The target is a glycosyltransferase family 2 protein from Gammaproteobacteria.

Target sequence: MRCALVIPTRNAGAHLDRLLPALAAQRRQPDSILVVDSRSSDDTVERFRAFGARVEVIEPASFNHGGTRRWASQQVEADALVYLS

Starting nanobody (VHH), numbered sequentially along the chain: DVQLVESGGGSVQAGGSLRLSCAASGKTDYLAVMGWFRQAPGKEREGVAAGDRNDGSTYYADSVKGRFTVSLDNAENTVYLQMNSLKPEDTALYYCAAVGFRRANPLNAEEYGYWGQGTQVTVSS

Backbone model:
């Protein structure tokens, strides 16, 4: 079963110091990570990309919990989708 | 926030051996997979070998399988490449690379976000 992790984010810099080590250390990692970024102005996008995630940047005004979630499910080829918020 | 420094490169005659080291520093707990890539003059960068720090899995290009061994020292945040039975075709600039989780092809350079500066390996006939 292929699992994709979807992470909506904006300006998550300080949170990445805790999140990225936790993701890297997981015994079972997702097969892919899609970050949906609402135009971060800090180093959030850069750090996620270096980590190995695919990052799609969207305009903040286009963020919609249901619609963005459905759109994200269409961007990945996975049997299961885990949404982290 | 992650720095990778390669060492151990040099010149050797065909049939010889070299051991490359790559020390990671900074926020090294971001890293799950470390690997080796190489680029010869006029050629594209190619994957050589990689190791997964969590489960110990290793991956090798067909051209080096049986001759090269990748190993990980997680306590020292270091990946090694033992290169035996070296051929002139192995001459290249060797890069260490790292990424936060295992992707579908650990030998695909596009899957890696952290890179070292490279160490030269030259194999003379």
């Amino acid at each position: 079963m292929r699992c994709a992790l979807v992470i909506p984010t904006r300006n998550a810099g300080a949170h990445l110091d805790r999140l990225l080590p936790a993701l890297a250390a997981q015994r079972r990692q997702p097969d892919s990570i899609l970050v949906v970024d609402s135009r971060s102005s800090d180093d959030t996008v850069e750090r996620f990309r270096a980590f190995g995630a695919r990052v799609e940047v969207i305009e903040p005004a286009s963020f919609n919990h249901g619609g963005t979630r459905r759109w994200a499910s269409q961007q990945v080829e996975a049997d299961a989708l885990v949404y982290l918020s | 926030d992650v720095q990778l420094v390669e060492s151990g490169g040099g010149s050797v005659q065909a049939g010889g051996s070299l051991r490359l080291s790559c020390a990671a520093s900074g926020k090294t707990d971001y890293l799950a997979v470390m690997g080796w890539f190489r680029q010869a003059p006029g050629k594209e960068r190619e994957g050589v070998a990689a190791g997964d720090r969590n489960d110990g899995s290793t991956y090798y290009a067909d051209s080096v399988k049986g001759r090269f061994t990748v190993s990980l020292d997680n306590a020292e945040n270091t990946v090694y490449l033992q290169m035996n039975s070296l051929k002139p075709e192995d001459t290249a600039l060797y890069y260490c690379a790292a990424v936060g989780f295992r992707r579908a092809n650990p030998l695909n350079a596009e899957e890696y976000g952290y890179w070292g500066q490279g160490t030269q390996v030259t194999v003379s006939s």

All structures and outcomes here come from computational predictions of the binding interface, and none is measured.

## Step 1: F101L

The F101L variant is predicted to bind about as tightly as the starting design. In the binder's CDR3, F101 rests against target Q29, S32, I33, F51 and G52. Leucine keeps those contacts and adds a backbone-to-backbone hydrogen bond with target F51, while binder R102 gains contacts with target Q26 and Q29. An aromatic ring seems dispensable here, but with no net gain, the starting design remains the parent sequence.

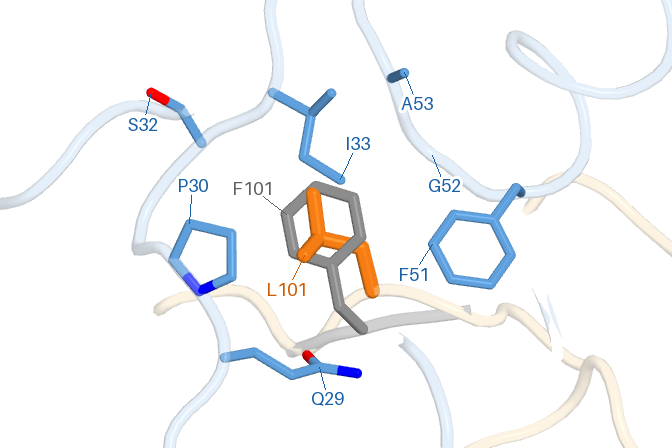
F101L beside target Q29, S32, I33 and F51, with the old side chain gray, the new one orange and target residues blue. Dashes in these pictures mark polar contacts in a single prediction; the text counts only contacts that most of the models share.

## Step 2: A32L

With A32L, predicted binding suffers. A32 in the binder's CDR1 lies against target A24, and with leucine there the complex can no longer be modelled reliably. The likely explanation is too little room beside the target helix for a larger side chain. The swap is dropped.

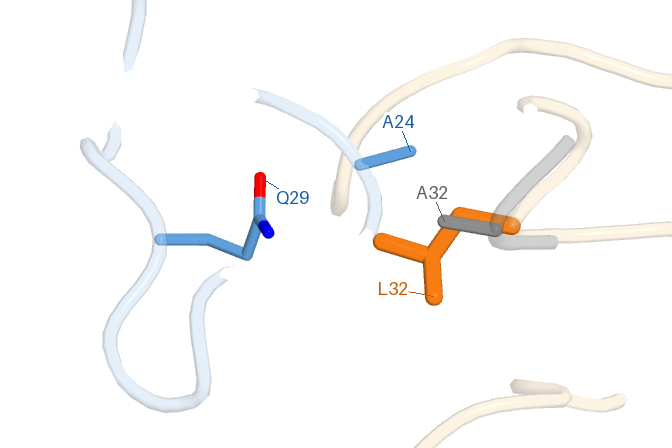
A32L with target A24 and Q29.

## Step 3: K27Y

The computed effect of K27Y on binding is negative. Binder K27, in CDR1, forms a salt bridge with target D17, although it also sits near the like-charged target R47. Tyrosine removes the charge behind both interactions and leaves the binder's placement uncertain. The salt bridge appears to be worth more than the repulsion costs, and K27 stays.

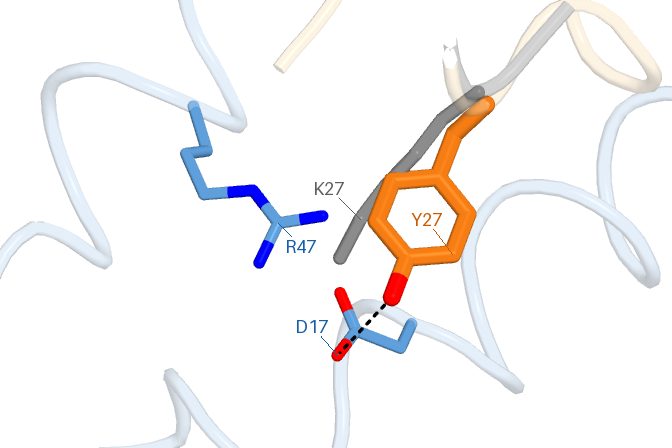
K27Y with target D17 and R47.

## Step 4: F101Y

Predicted affinity for F101Y is severely compromised. The swap adds only a hydroxyl to the ring that lies against target S32, I33 and F51, yet no dependable binding mode emerges. That hydroxyl may lack either space or a hydrogen-bonding partner in this patch. The parent sequence keeps F101.

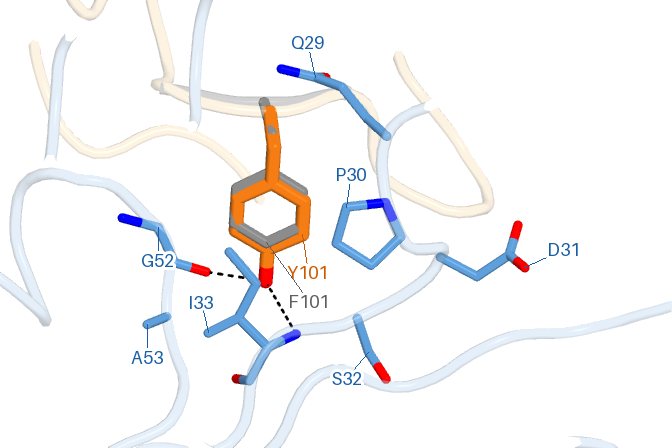
F101Y among target Q29, P30, D31, S32 and I33.

## Step 5: D29F

Modelled binding by the D29F variant trails far behind that of the parent sequence. Binder D29, in CDR1, leans on target P21. Aromatic rings often stack well on proline, but this variant has no trustworthy predicted structure at the interface. Phenylalanine may be too bulky or too hydrophobic for this loop position, and it is not kept.

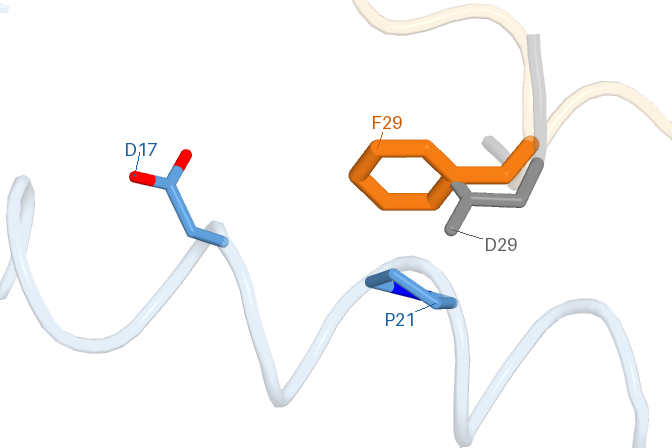
D29F near target D17 and P21.

## Step 6: D29S

The D29S variant is expected to bind about as tightly as the parent sequence. Serine meets target P21 as aspartate does, which suggests that the contact needs no negative charge and that a small polar side chain is enough. With nothing gained, D29 stays.

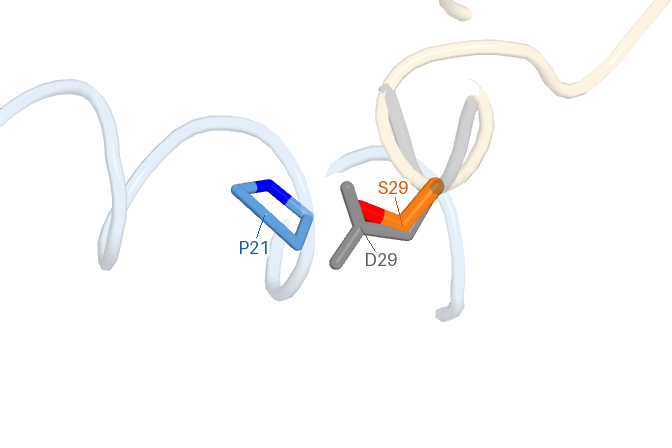
D29S beside target P21.

## Step 7: Y114F

With Y114F, predicted binding suffers badly. Y114, at the end of the binder's CDR3, lies against target A50 and F51. Phenylalanine retains the ring, but the variant cannot be placed on the target with confidence. The lost hydroxyl has no modelled hydrogen bond to the target, so the contacts do not explain so large a drop. The swap is discarded.

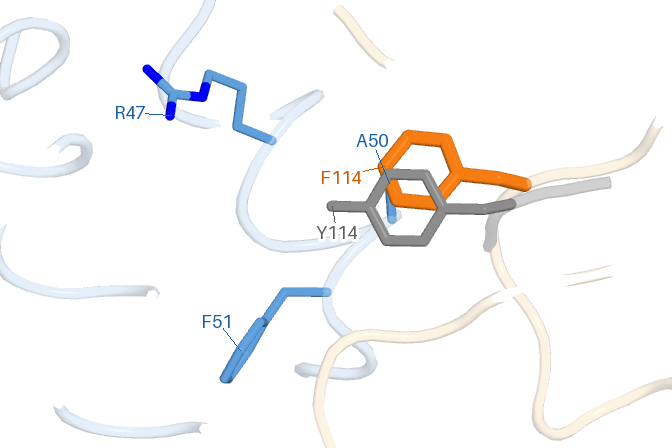
Y114F with target R47, A50 and F51.

## Step 8: F101Q

The effect of F101Q on predicted binding is strongly negative. A flexible polar amide replaces the ring that covers target I33 and F51, and the binding mode becomes uncertain. Since leucine is tolerated while tyrosine and glutamine are not, the position seems to need a wholly nonpolar side chain. F101 is retained.

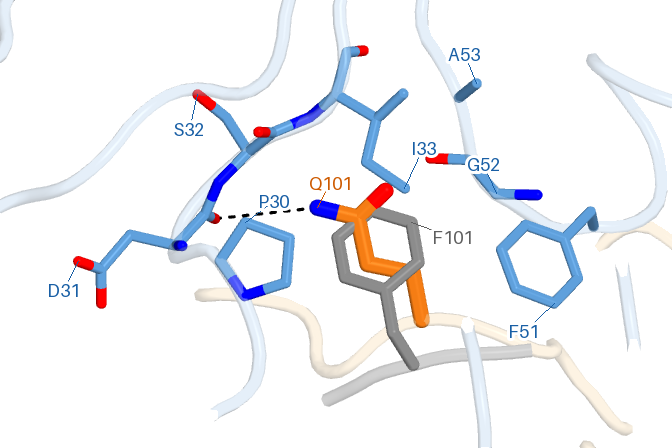
F101Q among target S32, I33, F51 and G52.

## Step 9: Y114I

Computed affinity for Y114I is compromised. Isoleucine replaces the flat ring over target A50 and F51 with a shorter, branched group, and its own contacts cannot be assigned reliably. The loss is milder than with phenylalanine, but neither matches tyrosine, so hydrophobicity alone appears insufficient. Y114 stays.

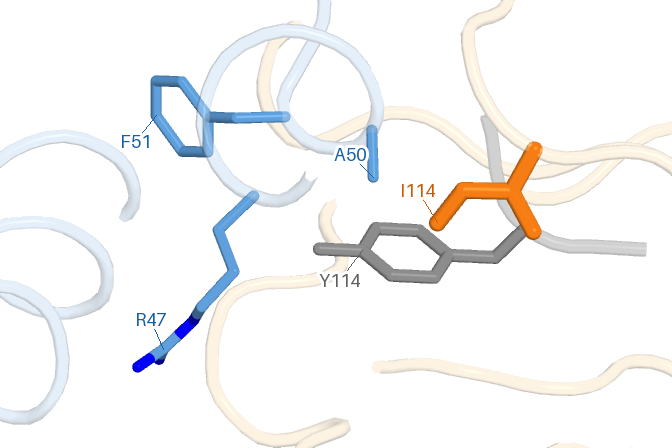
Y114I with target R47, A50 and F51.

## Step 10: G113D

Predicted binding by the G113D variant falls far short of that of the parent sequence. G113, in the binder's CDR3, only grazes target A50. Aspartate adds both bulk and charge, and no well-defined complex results. Either property could be responsible, and the swap is dropped.

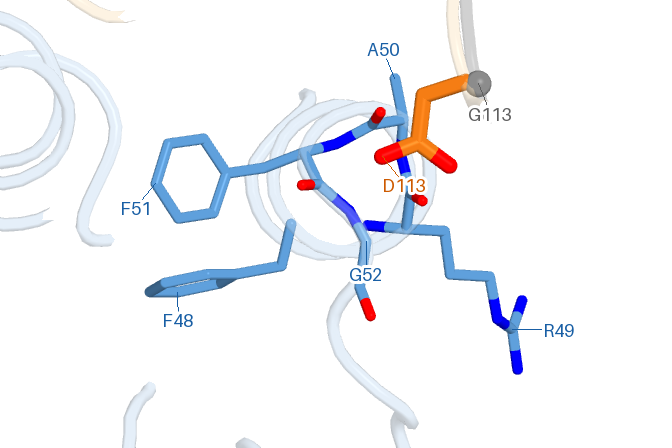
G113D laid onto the earlier design's pose, with target R49, A50 and F51.

## Step 11: G113N

The G113N variant is predicted to bind much less tightly than the parent sequence. Glycine's light contact with target A50 again gives way to an uncertain placement. Asparagine is neutral, so charge alone cannot explain both losses. More likely the loop lacks room for these side chains or needs a backbone shape that favors glycine. G113 remains.

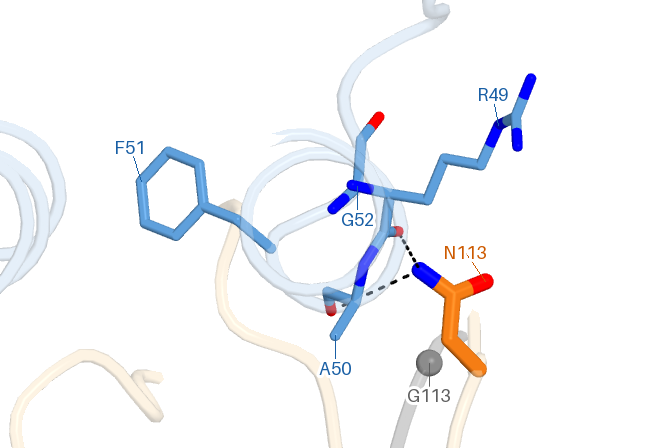
G113N near target R49, A50, F51 and G52.

## Step 12: A32G

With A32G, predicted binding improves. Alanine presses against target A24, whereas glycine only brushes it, and binder G100 loses its backbone hydrogen bond to target Q29. These thinner contacts do not account for the gain. Together with the loss from leucine, it suggests that less bulk here lets CDR1 settle more comfortably. A32G is carried into the parent sequence.

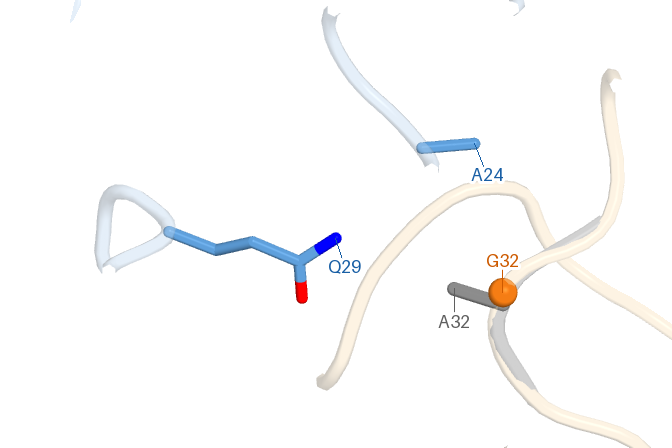
A32G with target A24 and Q29.

## Step 13: D29N

The modelled effect of D29N on binding is neutral, relative to the parent sequence that now carries A32G. Asparagine preserves aspartate's contact with target P21. As with serine, the charge seems optional when the side chain stays compact and polar. D29 is kept.

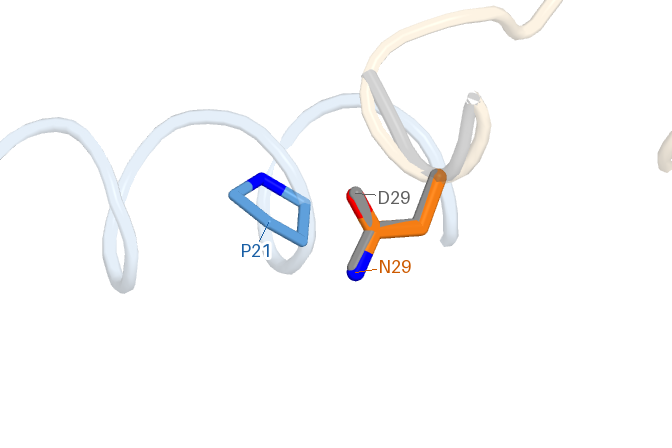
D29N beside target P21.

## Step 14: F101I

Expected affinity for F101I is sharply reduced. In the parent sequence, F101 contacts target S32, I33, F51 and G52, but isoleucine yields no reliable arrangement. Its isomer leucine is tolerated in the starting design, so shape probably matters as well as hydrophobicity: branching next to the backbone may crowd the loop or limit its reach. The swap is not adopted.

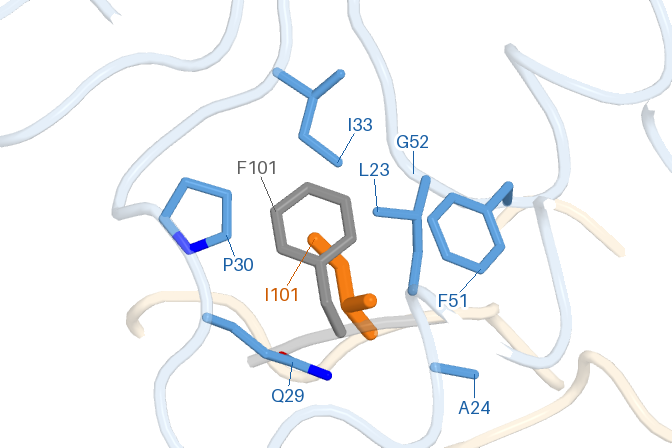
F101I among target Q29, I33, F51 and G52.

## Step 15: Y30K

Predicted binding by the Y30K variant resembles that of the parent sequence. Binder Y30, in CDR1, hydrogen bonds to target D17 and R47 and rests on L20 and P21. Lysine keeps the nonpolar contacts and reaches target F51, but gives up the hydrogen bonds and brings a positive charge near R47. Binder K27 also settles against target D17, while binder R102 loses its backbone hydrogen bond to target Q29. Gains and losses seem to cancel, and the swap is not kept.

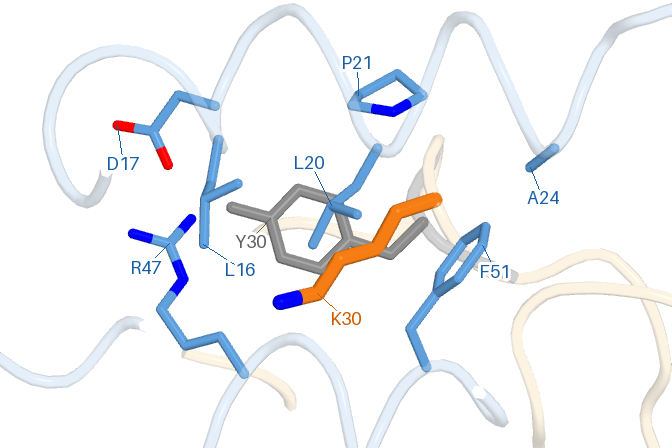
Y30K with target D17, L20, P21, R47 and F51.

## Step 16: K27R

The K27R variant is computed to bind about as tightly as the parent sequence. Arginine keeps the salt bridge with target D17 and adds a hydrogen bond to its backbone, while binder Y114 gains contact with target F51. Set beside the tyrosine result, this points to positive charge as the useful feature. K27 stays.

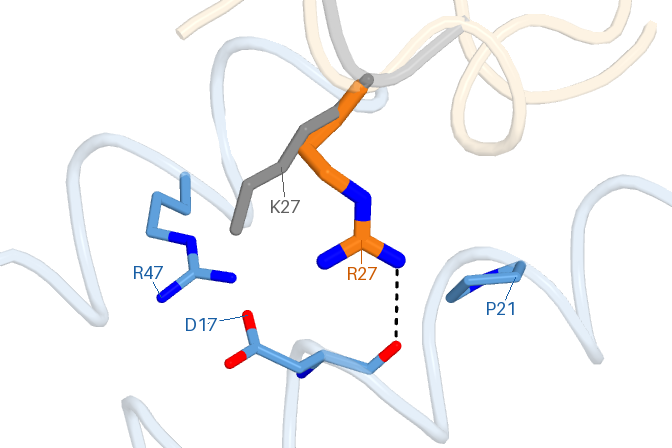
K27R with target D17, P21 and R47.

## Step 17: R102Y

With R102Y, modelled binding suffers heavily. Binder R102, in CDR3, hydrogen bonds to target Q29 through its own backbone, and the tyrosine variant cannot be positioned reliably. Tyrosine has the same backbone groups, so that contact does not explain the loss, though a change in loop shape might. The swap is discarded.

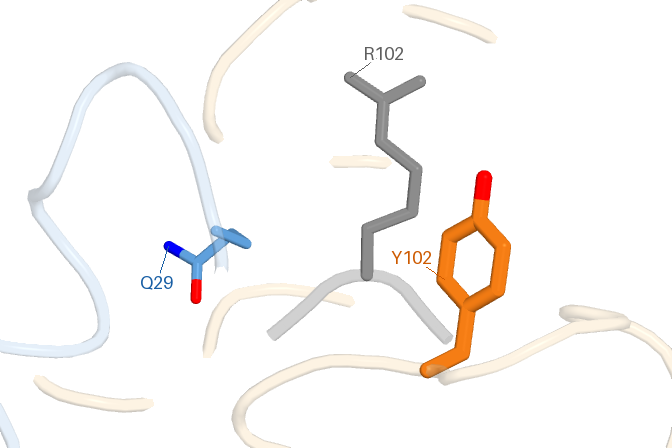
R102Y beside target Q29.

## Step 18: N54R

The predicted effect of N54R on binding is strongly negative. N54, in the binder's CDR2, hydrogen bonds to the backbone of target A24, near the end of a helix. With arginine, the interface is no longer well defined. A short amide probably suits this close approach better than a long, charged side chain, and N54 is retained.

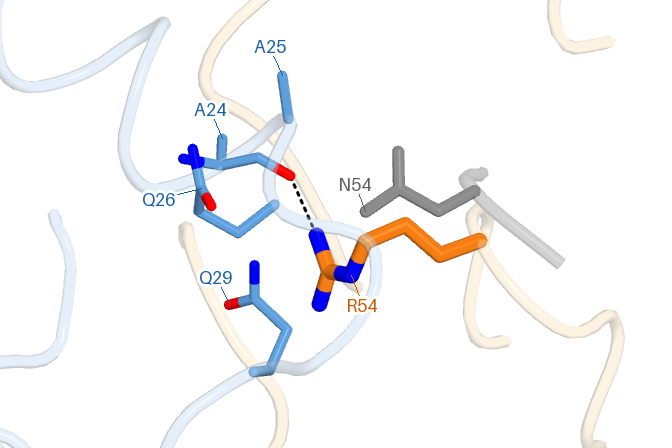
N54R near target A24, A25, Q26 and Q29.

## Step 19: Y30Q

Predicted affinity for Y30Q is improved. Glutamine gives up tyrosine's hydrogen bond to target D17 but keeps the one to R47, still lies against L20 and P21, and adds contact with F51. Binder Y114 also gains contact with target F51. Lysine reaches the same nonpolar residues without benefit, so the advantage plausibly comes from doing so while offering R47 a neutral hydrogen-bonding partner. Y30Q is carried forward.

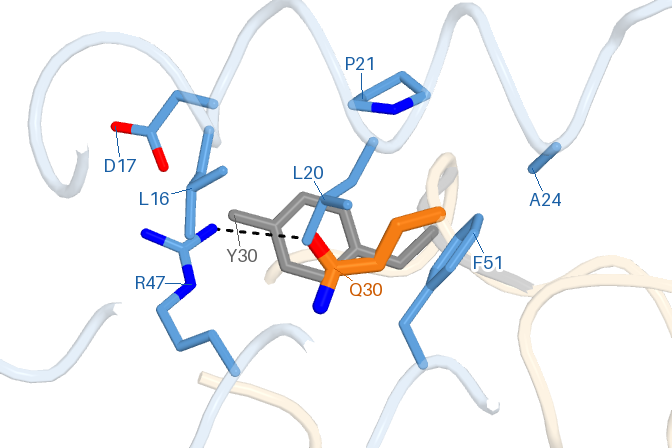
Y30Q with target D17, L20, P21, R47 and F51.

## What the predictions favor

The best design is A32G/Y30Q, which is predicted to bind far better than the starting nanobody and has a confidently modelled interface.

Final sequence: DVQLVESGGGSVQAGGSLRLSCAASGKTDQLGVMGWFRQAPGKEREGVAAGDRNDGSTYYADSVKGRFTVSLDNAENTVYLQMNSLKPEDTALYYCAAVGFRRANPLNAEEYGYWGQGTQVTVSS

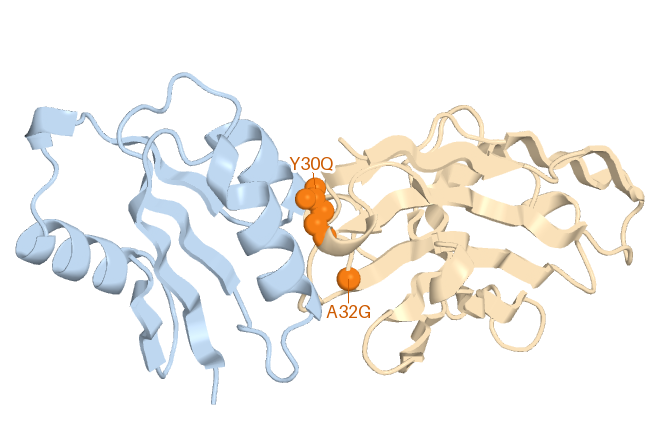
The whole final complex, with the target pale blue, the binder pale orange and the A32G/Y30Q swaps as orange spheres.

The modelled interface centers on target F51, which is contacted by binder Q30, F101, Y114 and the backbone of G100. In CDR3, the predictions favor phenylalanine or leucine at 101 and disfavor polar groups or branching next to the backbone there. They also favor keeping R102, G113 and Y114, although the contacts do not fully explain why. Binder R103, which hydrogen bonds to the backbone of target D31, is untested, as is binder G100.

Along the target helix from D17 to A24, the predictions favor a positive side chain at binder position 27 to pair with D17, and a compact polar one at 29 against P21. At 30 they favor glutamine, which combines nonpolar contact with a hydrogen bond to target R47. Facing target A24, they favor glycine at 32 and asparagine at 54. Added bulk at binder positions 29, 32, 54 and 113 is best avoided, since every enlargement tried there weakens predicted binding, while both predicted gains come from making a CDR1 side chain smaller.